Designing a minibinder against peptide-methionine (R)-S-oxide reductase

Target sequence: MSPSLDSSPSSLPAVFPGARPEEEWRALLNEEQYRILRQKGTEKPFANRYDKHYSTHGTYNCAACDKPLYRADQKFKSSCGWPAYYDSIQGAVTRLRDPRFPDSPASEIVCANCGGHLGHVFAGEGFPTPTNQRHCVNSVSIRFEDGGLERD

Starting binder, 89 residues: GLKAFVSQYDSDGEAAYVLAKYLVDYPDNEEKVKEIISELGLSYDDALDLIAENANENIFVQYLHGYQGMSVKDAKKAFKKFKKLYERR

Folding the sequences together gives this model.
Amino acid sequence: MSPSLDSSPSSLPAVFPGARPEEEWRALLNEEQYRILRQKGTEKPFANRYDKHYSTHGTYNCAACDKPLYRADQKFKSSCGWPAYYDSIQGAVTRLRDPRFPDSPASEIVCANCGGHLGHVFAGEGFPTPTNQRHCVNSVSIRFEDGGLERD
Amino acid sequence: GLKAFVSQYDSDGEAAYVLAKYLVDYPDNEEKVKEIISELGLSYDDALDLIAENANENIFVQYLHGYQGMSVKDAKKAFKKFKKLYERR
């Protein structure tokens, strides 16, 4: 698996094929999902659903629109307290500048289909992974699917 | 000691997070932090080692900024203070 070729956030406005009006998201998502996926909240570390969850197969899909985002084999242990991935499924995740944190070394990551907030990606931390990247993802933003993508 | 302290948590990272928070809660009172760590049954050196083993600068800042609401700038200052303590020993 090749690492992502472009780690820079886009300077162009993002386009999300699965975009919906916010009132539709409020009807579809529970309160905590809305807070995190749509309002860019962060869940508590260490006690979240997927921090310590590992599988030999399956995918972690967007909790809002069900787009597969990460394969199980992309997950790794980082001690950060949230699920961490060294890369995403190709085309699944968009990197954005985060205007809330202009001094942050991290880019915001969102679902490429619906724009739902996932968390942040860091580069160059020295983890022994193929990409030296860490997608640090809120568990509330994702749902594990045991029968997800089984090929690239 | 260290083993007993860590066993109270689901992971070493969570235990390290708790210790890092004490450093931030008492930023100008190293003696108070040492008292707290001693009451938890740890040596000061073991506490600093646990933090260093589980949190690089980005992770340390994530603990403080992402969850505790501290500014990125202040979280980086707290990390610099931690690094000085760790390297001094």

The site on the reductase consisted mainly of loops, with Phe122 and Arg134 on strands. The binder's fifth helix lay across it, with Ile59 against target Cys80 and Arg134, Gln62 against Phe122 and Arg134, Tyr63 against Phe46 and Cys80, and Tyr67 against Lys44 and Pro45. Its second helix also reached target Phe46.

Nothing was measured: every structure and outcome here came from a prediction model. Each step made substitutions in the binder and was compared with the baseline, the best design up to that point.

Step 1. Swapping in Asn56→Gln/Ile59→Val left the binder much weaker in the prediction. Loop residue Asn56 had hydrogen-bonded to target Glu125, and Ile59 had rested on Cys80 and Arg134. The variant could not be placed reliably. A longer amide may have missed its partner, or valine may have been too short.

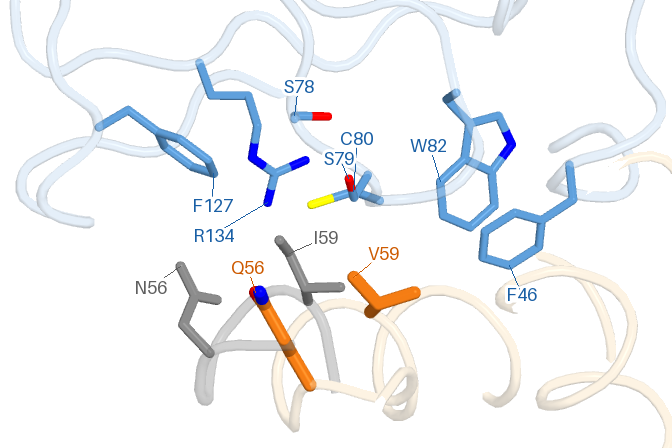
Asn56→Gln/Ile59→Val near target Cys80 and Arg134, with old side chains gray, new ones orange and target residues blue. In every panel, a dashed line is a polar contact in that particular model; the text goes by what most predictions agree on, which may be fewer bonds.

Step 2. When Asp10→Arg/Gly13→Ala was modeled, the complex was greatly destabilized. Asp10, in a loop, had lain against target Lys52, while Gly13 in the second helix had grazed Phe46 and Ser79. No dependable binding mode emerged. Arginine might have repelled the lysine, and alanine's methyl group might have crowded a close approach.

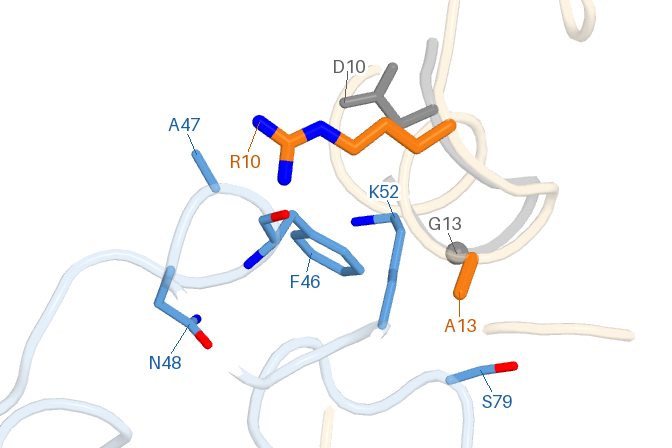
Asp10→Arg/Gly13→Ala overlaid on the baseline complex, with target Phe46, Lys52 and Ser79.

Step 3. With Asp10→Phe/Tyr17→Trp, predicted affinity fell far below the baseline. Phenylalanine removed the negative charge beside target Lys52, and tryptophan enlarged the ring that had leaned on target Phe46. The variant's position was too uncertain to show which mattered.

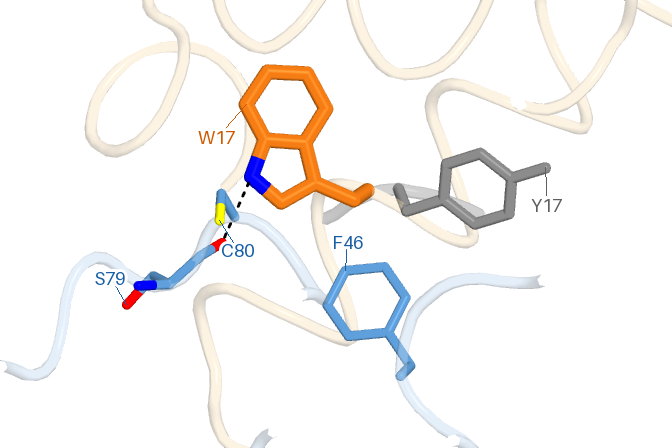
Tyr17→Trp with target Phe46, Ser79 and Cys80.

Step 4. Predicted binding by the Val61→Leu/Tyr63→Leu variant surpassed that of the baseline. Val61 had made no lasting contact, whereas Leu61 just reached target Phe101. Tyr63 had touched Phe46 and Cys80 and hydrogen-bonded to the Ser79 backbone; Leu63 instead nestled among target Pro45, Phe46 and Trp82.

Binder Gln62 also gained target Cys136, and Tyr67 gained Trp82, although Ile59 lost Arg134. The helix seemed to have settled against nonpolar surface around Trp82. Both substitutions entered the baseline.

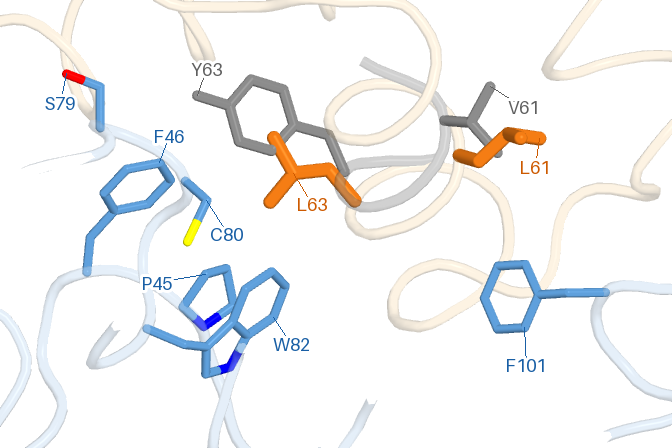
Val61→Leu/Tyr63→Leu with target Pro45, Phe46, Trp82 and Phe101.

Step 5. What happened to computed binding with Ile59→Glu/Gln62→Tyr was that it dropped sharply. Ile59 had covered target Cys80, and Gln62 had fitted among Trp82, Phe122 and Cys136 while hydrogen-bonding to Arg134. The model found no convincing placement. Burying a charge at 59 or forcing a ring into 62 could each have been costly.

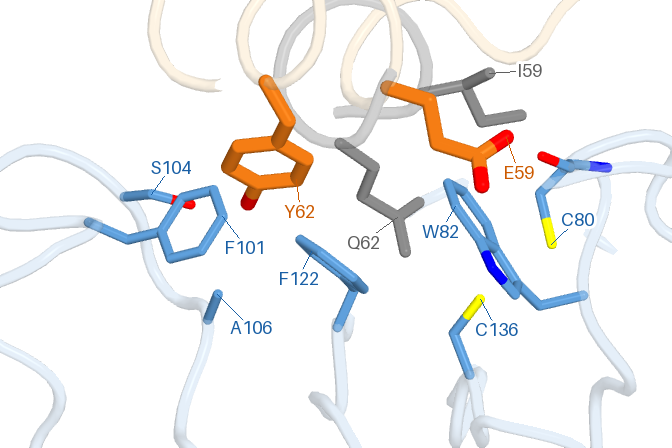
Ile59→Glu/Gln62→Tyr overlaid on the baseline complex, with target Cys80, Trp82, Phe122 and Cys136.

Step 6. Set against the baseline, the Gln62→His/Val72→Lys variant was predicted to bind far more weakly. Val72, in the sixth helix, had only brushed target Arg100 and Pro102. With no trustworthy complex to inspect, the cause stayed open: histidine may have lacked glutamine's flexible reach toward target Arg134, or lysine may have been unwelcome near Arg100.

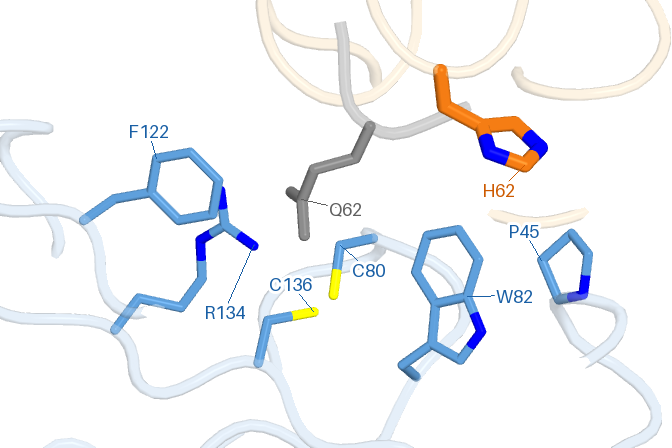
Gln62→His overlaid on the baseline complex, with target Trp82, Phe122, Arg134 and Cys136.

Step 7. Swapping in Gln62→Glu/Leu64→Phe made for a stronger predicted binder. Glutamate, almost the same shape as glutamine, kept the contacts with target Trp82, Phe122 and Cys136 and turned the hydrogen bond to Arg134 into a salt bridge. Neither residue at 64 touched the target consistently. The charge pair was the likelier explanation, though an effect of Phe64 within the binder could not be excluded. Both were carried forward.

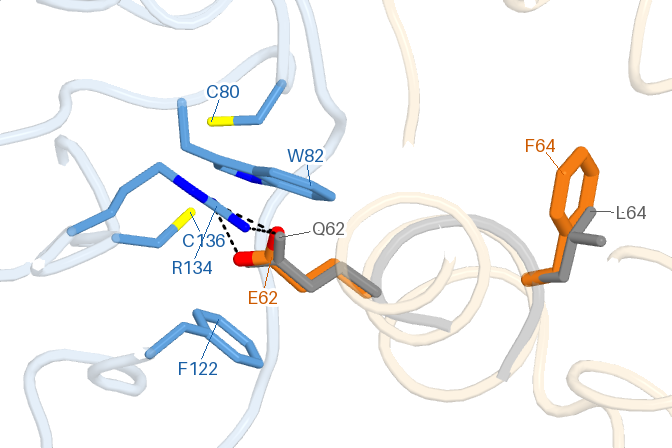
Gln62→Glu/Leu64→Phe with target Trp82, Phe122, Arg134 and Cys136.

Step 8. When Tyr17→Gln/Asn54→Arg was modeled, the complex became much less stable. Gln17 still met target Phe46, but without an aromatic face. Asn54, in the fourth helix, had pressed against target Ser79 and hydrogen-bonded to it, whereas arginine hardly reached it. Binder Asp10 also left Lys52, while Tyr67 gained Thr42. The small serine probably suited a short polar partner.

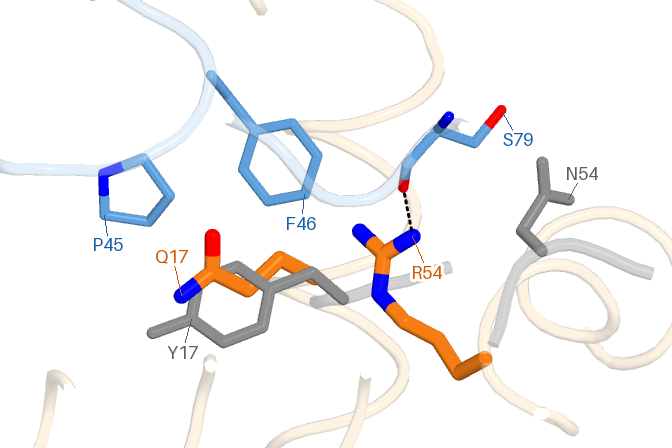
Tyr17→Gln/Asn54→Arg with target Pro45, Phe46 and Ser79.

Step 9. With Tyr17→Gln/Glu62→Arg, predicted affinity was severely diminished. The ring beside target Phe46 was again removed, and a positive charge replaced the partner of target Arg134. This variant had no reliable placement. Since the previous one had retained a placement with Gln17, repulsion between the arginines was a reasonable suspect.

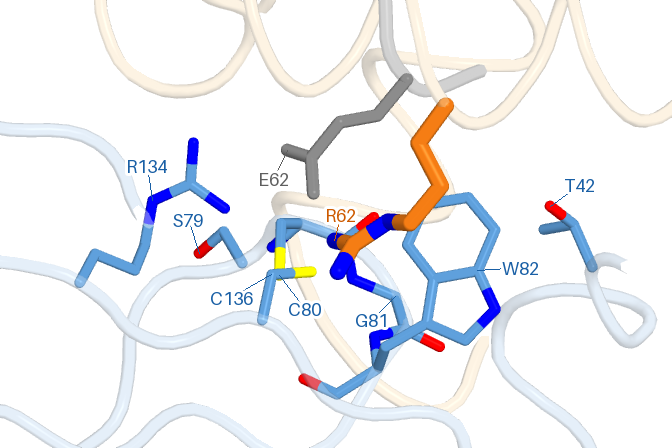
Glu62→Arg overlaid on the baseline complex, with target Trp82, Arg134 and Cys136.

Step 10. Predicted binding by the Leu61→Val/Glu62→Asn variant trailed far behind the baseline. Valine gave up leucine's light touch on target Phe101 and Ser104. Asparagine, shorter than glutamate and uncharged, kept Trp82 but lost Phe122, Cys136 and the salt bridge to Arg134.

Binder His65 also lost a hydrogen bond to the target's Arg100 backbone and Tyr67 left Trp82, while Val72 gained Phe101. Polarity alone seemed insufficient at 62 without the length to reach the strands.

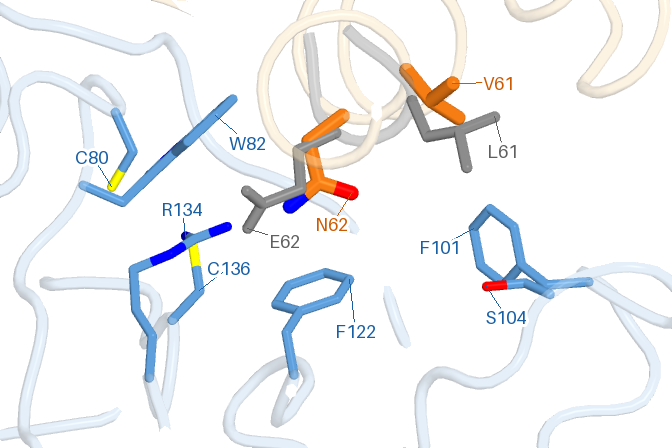
Leu61→Val/Glu62→Asn with target Trp82, Phe101, Phe122 and Arg134.

Step 11. Under Leu63→Ile/Tyr67→Arg, computed binding went down steeply. Leu63 had sat among target Pro45, Phe46 and Trp82, and Tyr67 had spread over Glu43, Lys44, Pro45 and Trp82. The new arrangement could not be resolved. Isoleucine branches closer to the backbone, which may have altered the fit, and arginine replaced a broad ring with a positive charge near Lys44.

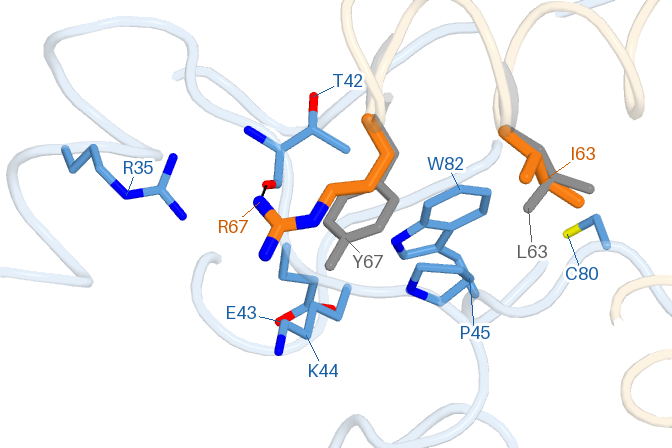
Leu63→Ile/Tyr67→Arg with target Glu43, Lys44, Pro45 and Trp82.

Step 12. The Glu62→Ile/Tyr67→Asp variant, compared with the baseline, bound much more weakly in the model. Isoleucine could not form the salt bridge to target Arg134, and aspartate offered little surface to cover Lys44 and Pro45. Again no credible complex emerged. Variants with either charge at 67 had now fared poorly, though each carried another substitution.

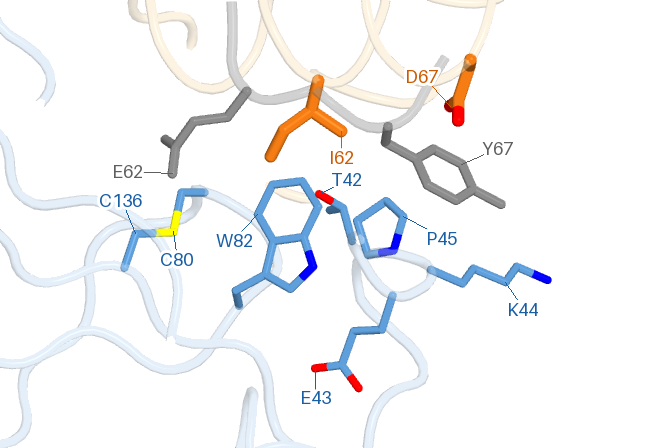
Glu62→Ile/Tyr67→Asp overlaid on the baseline complex, with target Lys44, Pro45, Trp82 and Cys136.

Step 13. Swapping in Glu62→Ala/Leu63→Phe left a far weaker predicted binder. Alanine touched only target Trp82, abandoning Phe122, Arg134 and Cys136. Phe63 kept leucine's neighbors and added Cys80, but binder Asn54 separated from target Ser79, and Asn58 no longer lay against Glu125. Extra nonpolar contact at 63 apparently could not offset these losses.

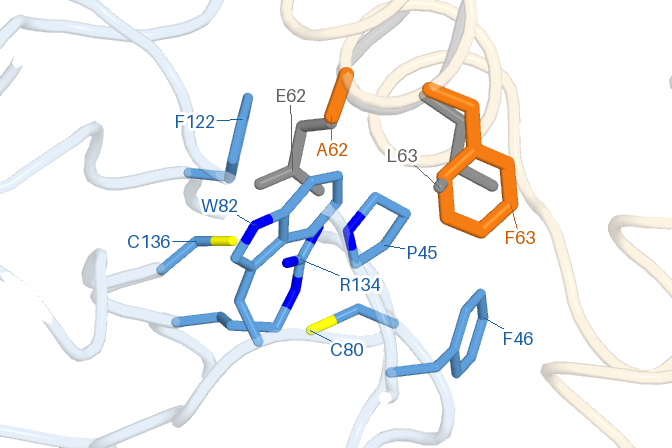
Glu62→Ala/Leu63→Phe with target Phe46, Cys80, Trp82 and Arg134.

Step 14. When Leu63→Gln/Gly66→Leu was modeled, the complex was stabilized. Gln63 gave up target Pro45 and Phe46, but stayed on Trp82 and hydrogen-bonded to the Cys80 backbone. Gly66 had merely skimmed target Thr42 and Phe101; leucine lay against both and reached His120.

Binder Tyr17 gained Pro45 and Leu61 settled onto Phe101, while Tyr67 lost Trp82. Filling the space at 66 plausibly helped, as might the new hydrogen bond, and leucine also favors a helix more than glycine does. The pair joined the baseline.

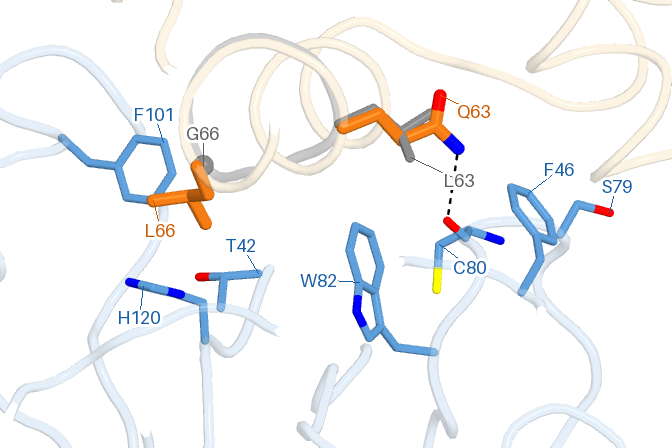
Leu63→Gln/Gly66→Leu with target Thr42, Cys80, Trp82, Phe101 and His120.

Step 15. With Asp10→Glu/Tyr67→Trp, predicted affinity stayed about level with the baseline. The longer Glu10 formed a salt bridge with target Lys52. Trp67 kept tyrosine's contacts with target Glu43, Lys44 and Pro45 and added Trp82, while binder Tyr17 lost Pro45. The added contacts brought no clear benefit, perhaps partly because a surface salt bridge competes with water. Neither substitution was kept.

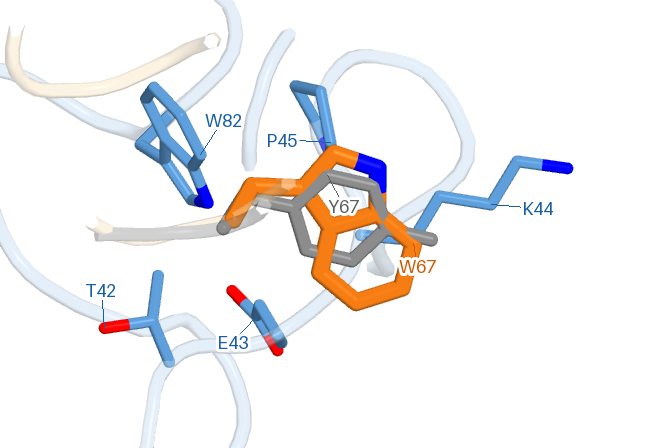
Tyr67→Trp with target Glu43, Lys44, Pro45 and Trp82.

Step 16. Predicted binding by the Leu61→Phe/Gln63→Ile variant fell short of the baseline. Phe61 rested on target Phe101 as leucine had, without finding another partner. Ile63 touched Phe46 and Trp82 but could not hydrogen-bond to the Cys80 backbone, and binder Tyr17 lost Pro45. Giving up that polar contact may have cost more than the nonpolar surface returned.

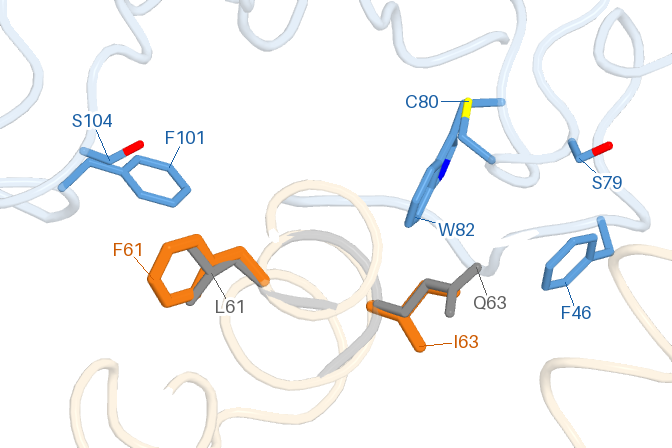
Leu61→Phe/Gln63→Ile with target Phe46, Cys80, Trp82 and Phe101.

Step 17. What Glu62→Leu/Gln63→Met did to computed binding was to lower it greatly. Leu62 preserved the contacts with target Trp82, Phe122 and Cys136 but lost the salt bridge to Arg134. Met63 lay on Pro45, Phe46 and Trp82 without the bond to Cys80, and binder Tyr17 again lost Pro45. Both side chains found nonpolar partners, which suggested that the missing polar interactions were the problem.

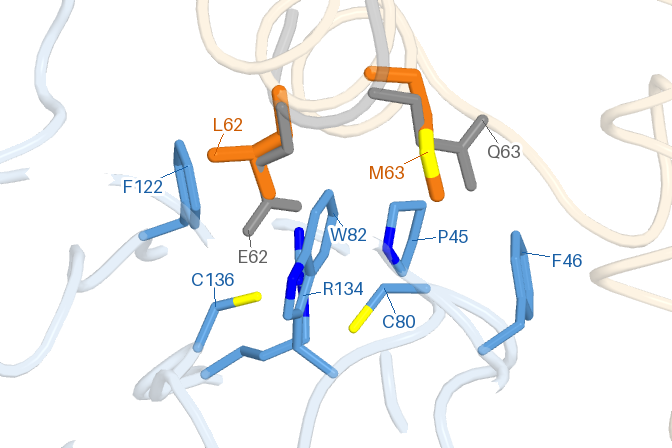
Glu62→Leu/Gln63→Met with target Cys80, Trp82, Phe122 and Arg134.

Step 18. Against the baseline, the Gln63→Tyr/Leu66→Gly variant was predicted to bind more weakly. Tyr63 maintained a hydrogen bond to the target's Cys80 backbone and touched Pro45, Phe46, Cys80 and Trp82. Gly66 hydrogen-bonded to Thr42 through its own backbone but surrendered leucine's packing against Thr42, Phe101 and His120. Binder Asn54 also came away from Ser79. The vacated space at 66 may have been responsible, or the larger ring may have shifted the binder.

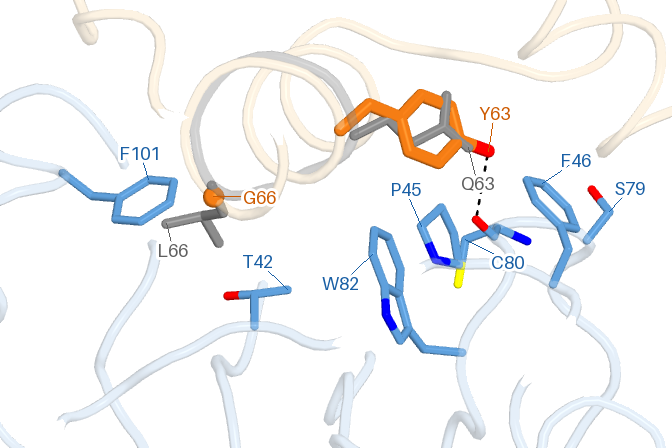
Gln63→Tyr/Leu66→Gly with target Thr42, Phe46, Cys80, Trp82 and Phe101.

The best design overall was the baseline set in step 14, carrying Val61→Leu/Gln62→Glu/Tyr63→Gln/Leu64→Phe/Gly66→Leu, all in the fifth helix. Its interface was modeled with confidence, and it was predicted to bind far better than the starting design.

Final sequence: GLKAFVSQYDSDGEAAYVLAKYLVDYPDNEEKVKEIISELGLSYDDALDLIAENANENIFLEQFHLYQGMSVKDAKKAFKKFKKLYERR

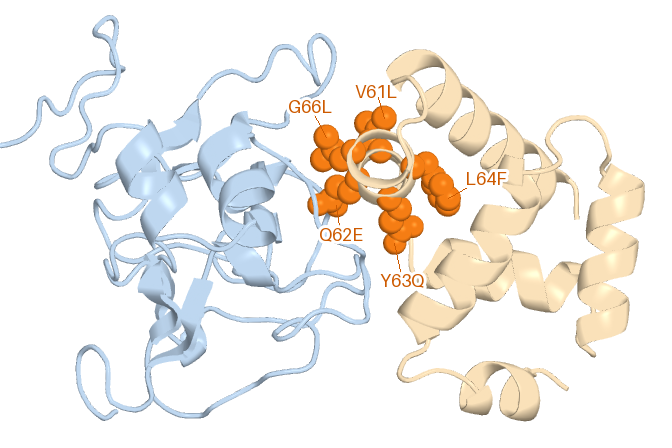
The whole final complex, with the target pale blue, the binder pale orange and side chains that differ from the start as orange spheres.

Because substitutions came in pairs, the preferences at individual positions remained inferences. The predictions favored a helix anchored by glutamate at 62, long enough to lie among target Trp82, Phe122 and Cys136 and charged to pair with Arg134. Beside it they favored glutamine at 63, bonded to the Cys80 backbone, although leucine had also served there.

Nonpolar residues surrounded this polar center: isoleucine at 59 on target Cys80, leucine at 61 on Phe101, and leucine at 66 among Thr42, Phe101 and His120. An aromatic ring suited 67, over target Glu43 to Pro45, with tyrosine and tryptophan both appearing workable. At the edges, the best design retained Tyr17 on target Phe46, an acid at 10 beside Lys52, and asparagines at 54, 56 and 58 bonded to Ser79 and Glu125.

The changes to avoid, going by the predictions, were a short, nonpolar, aromatic or positive side chain at 62, a charge at 59 or 67, a return to glycine at 66, and added bulk at the expense of the polar bonds to target Arg134, Cys80 and Ser79.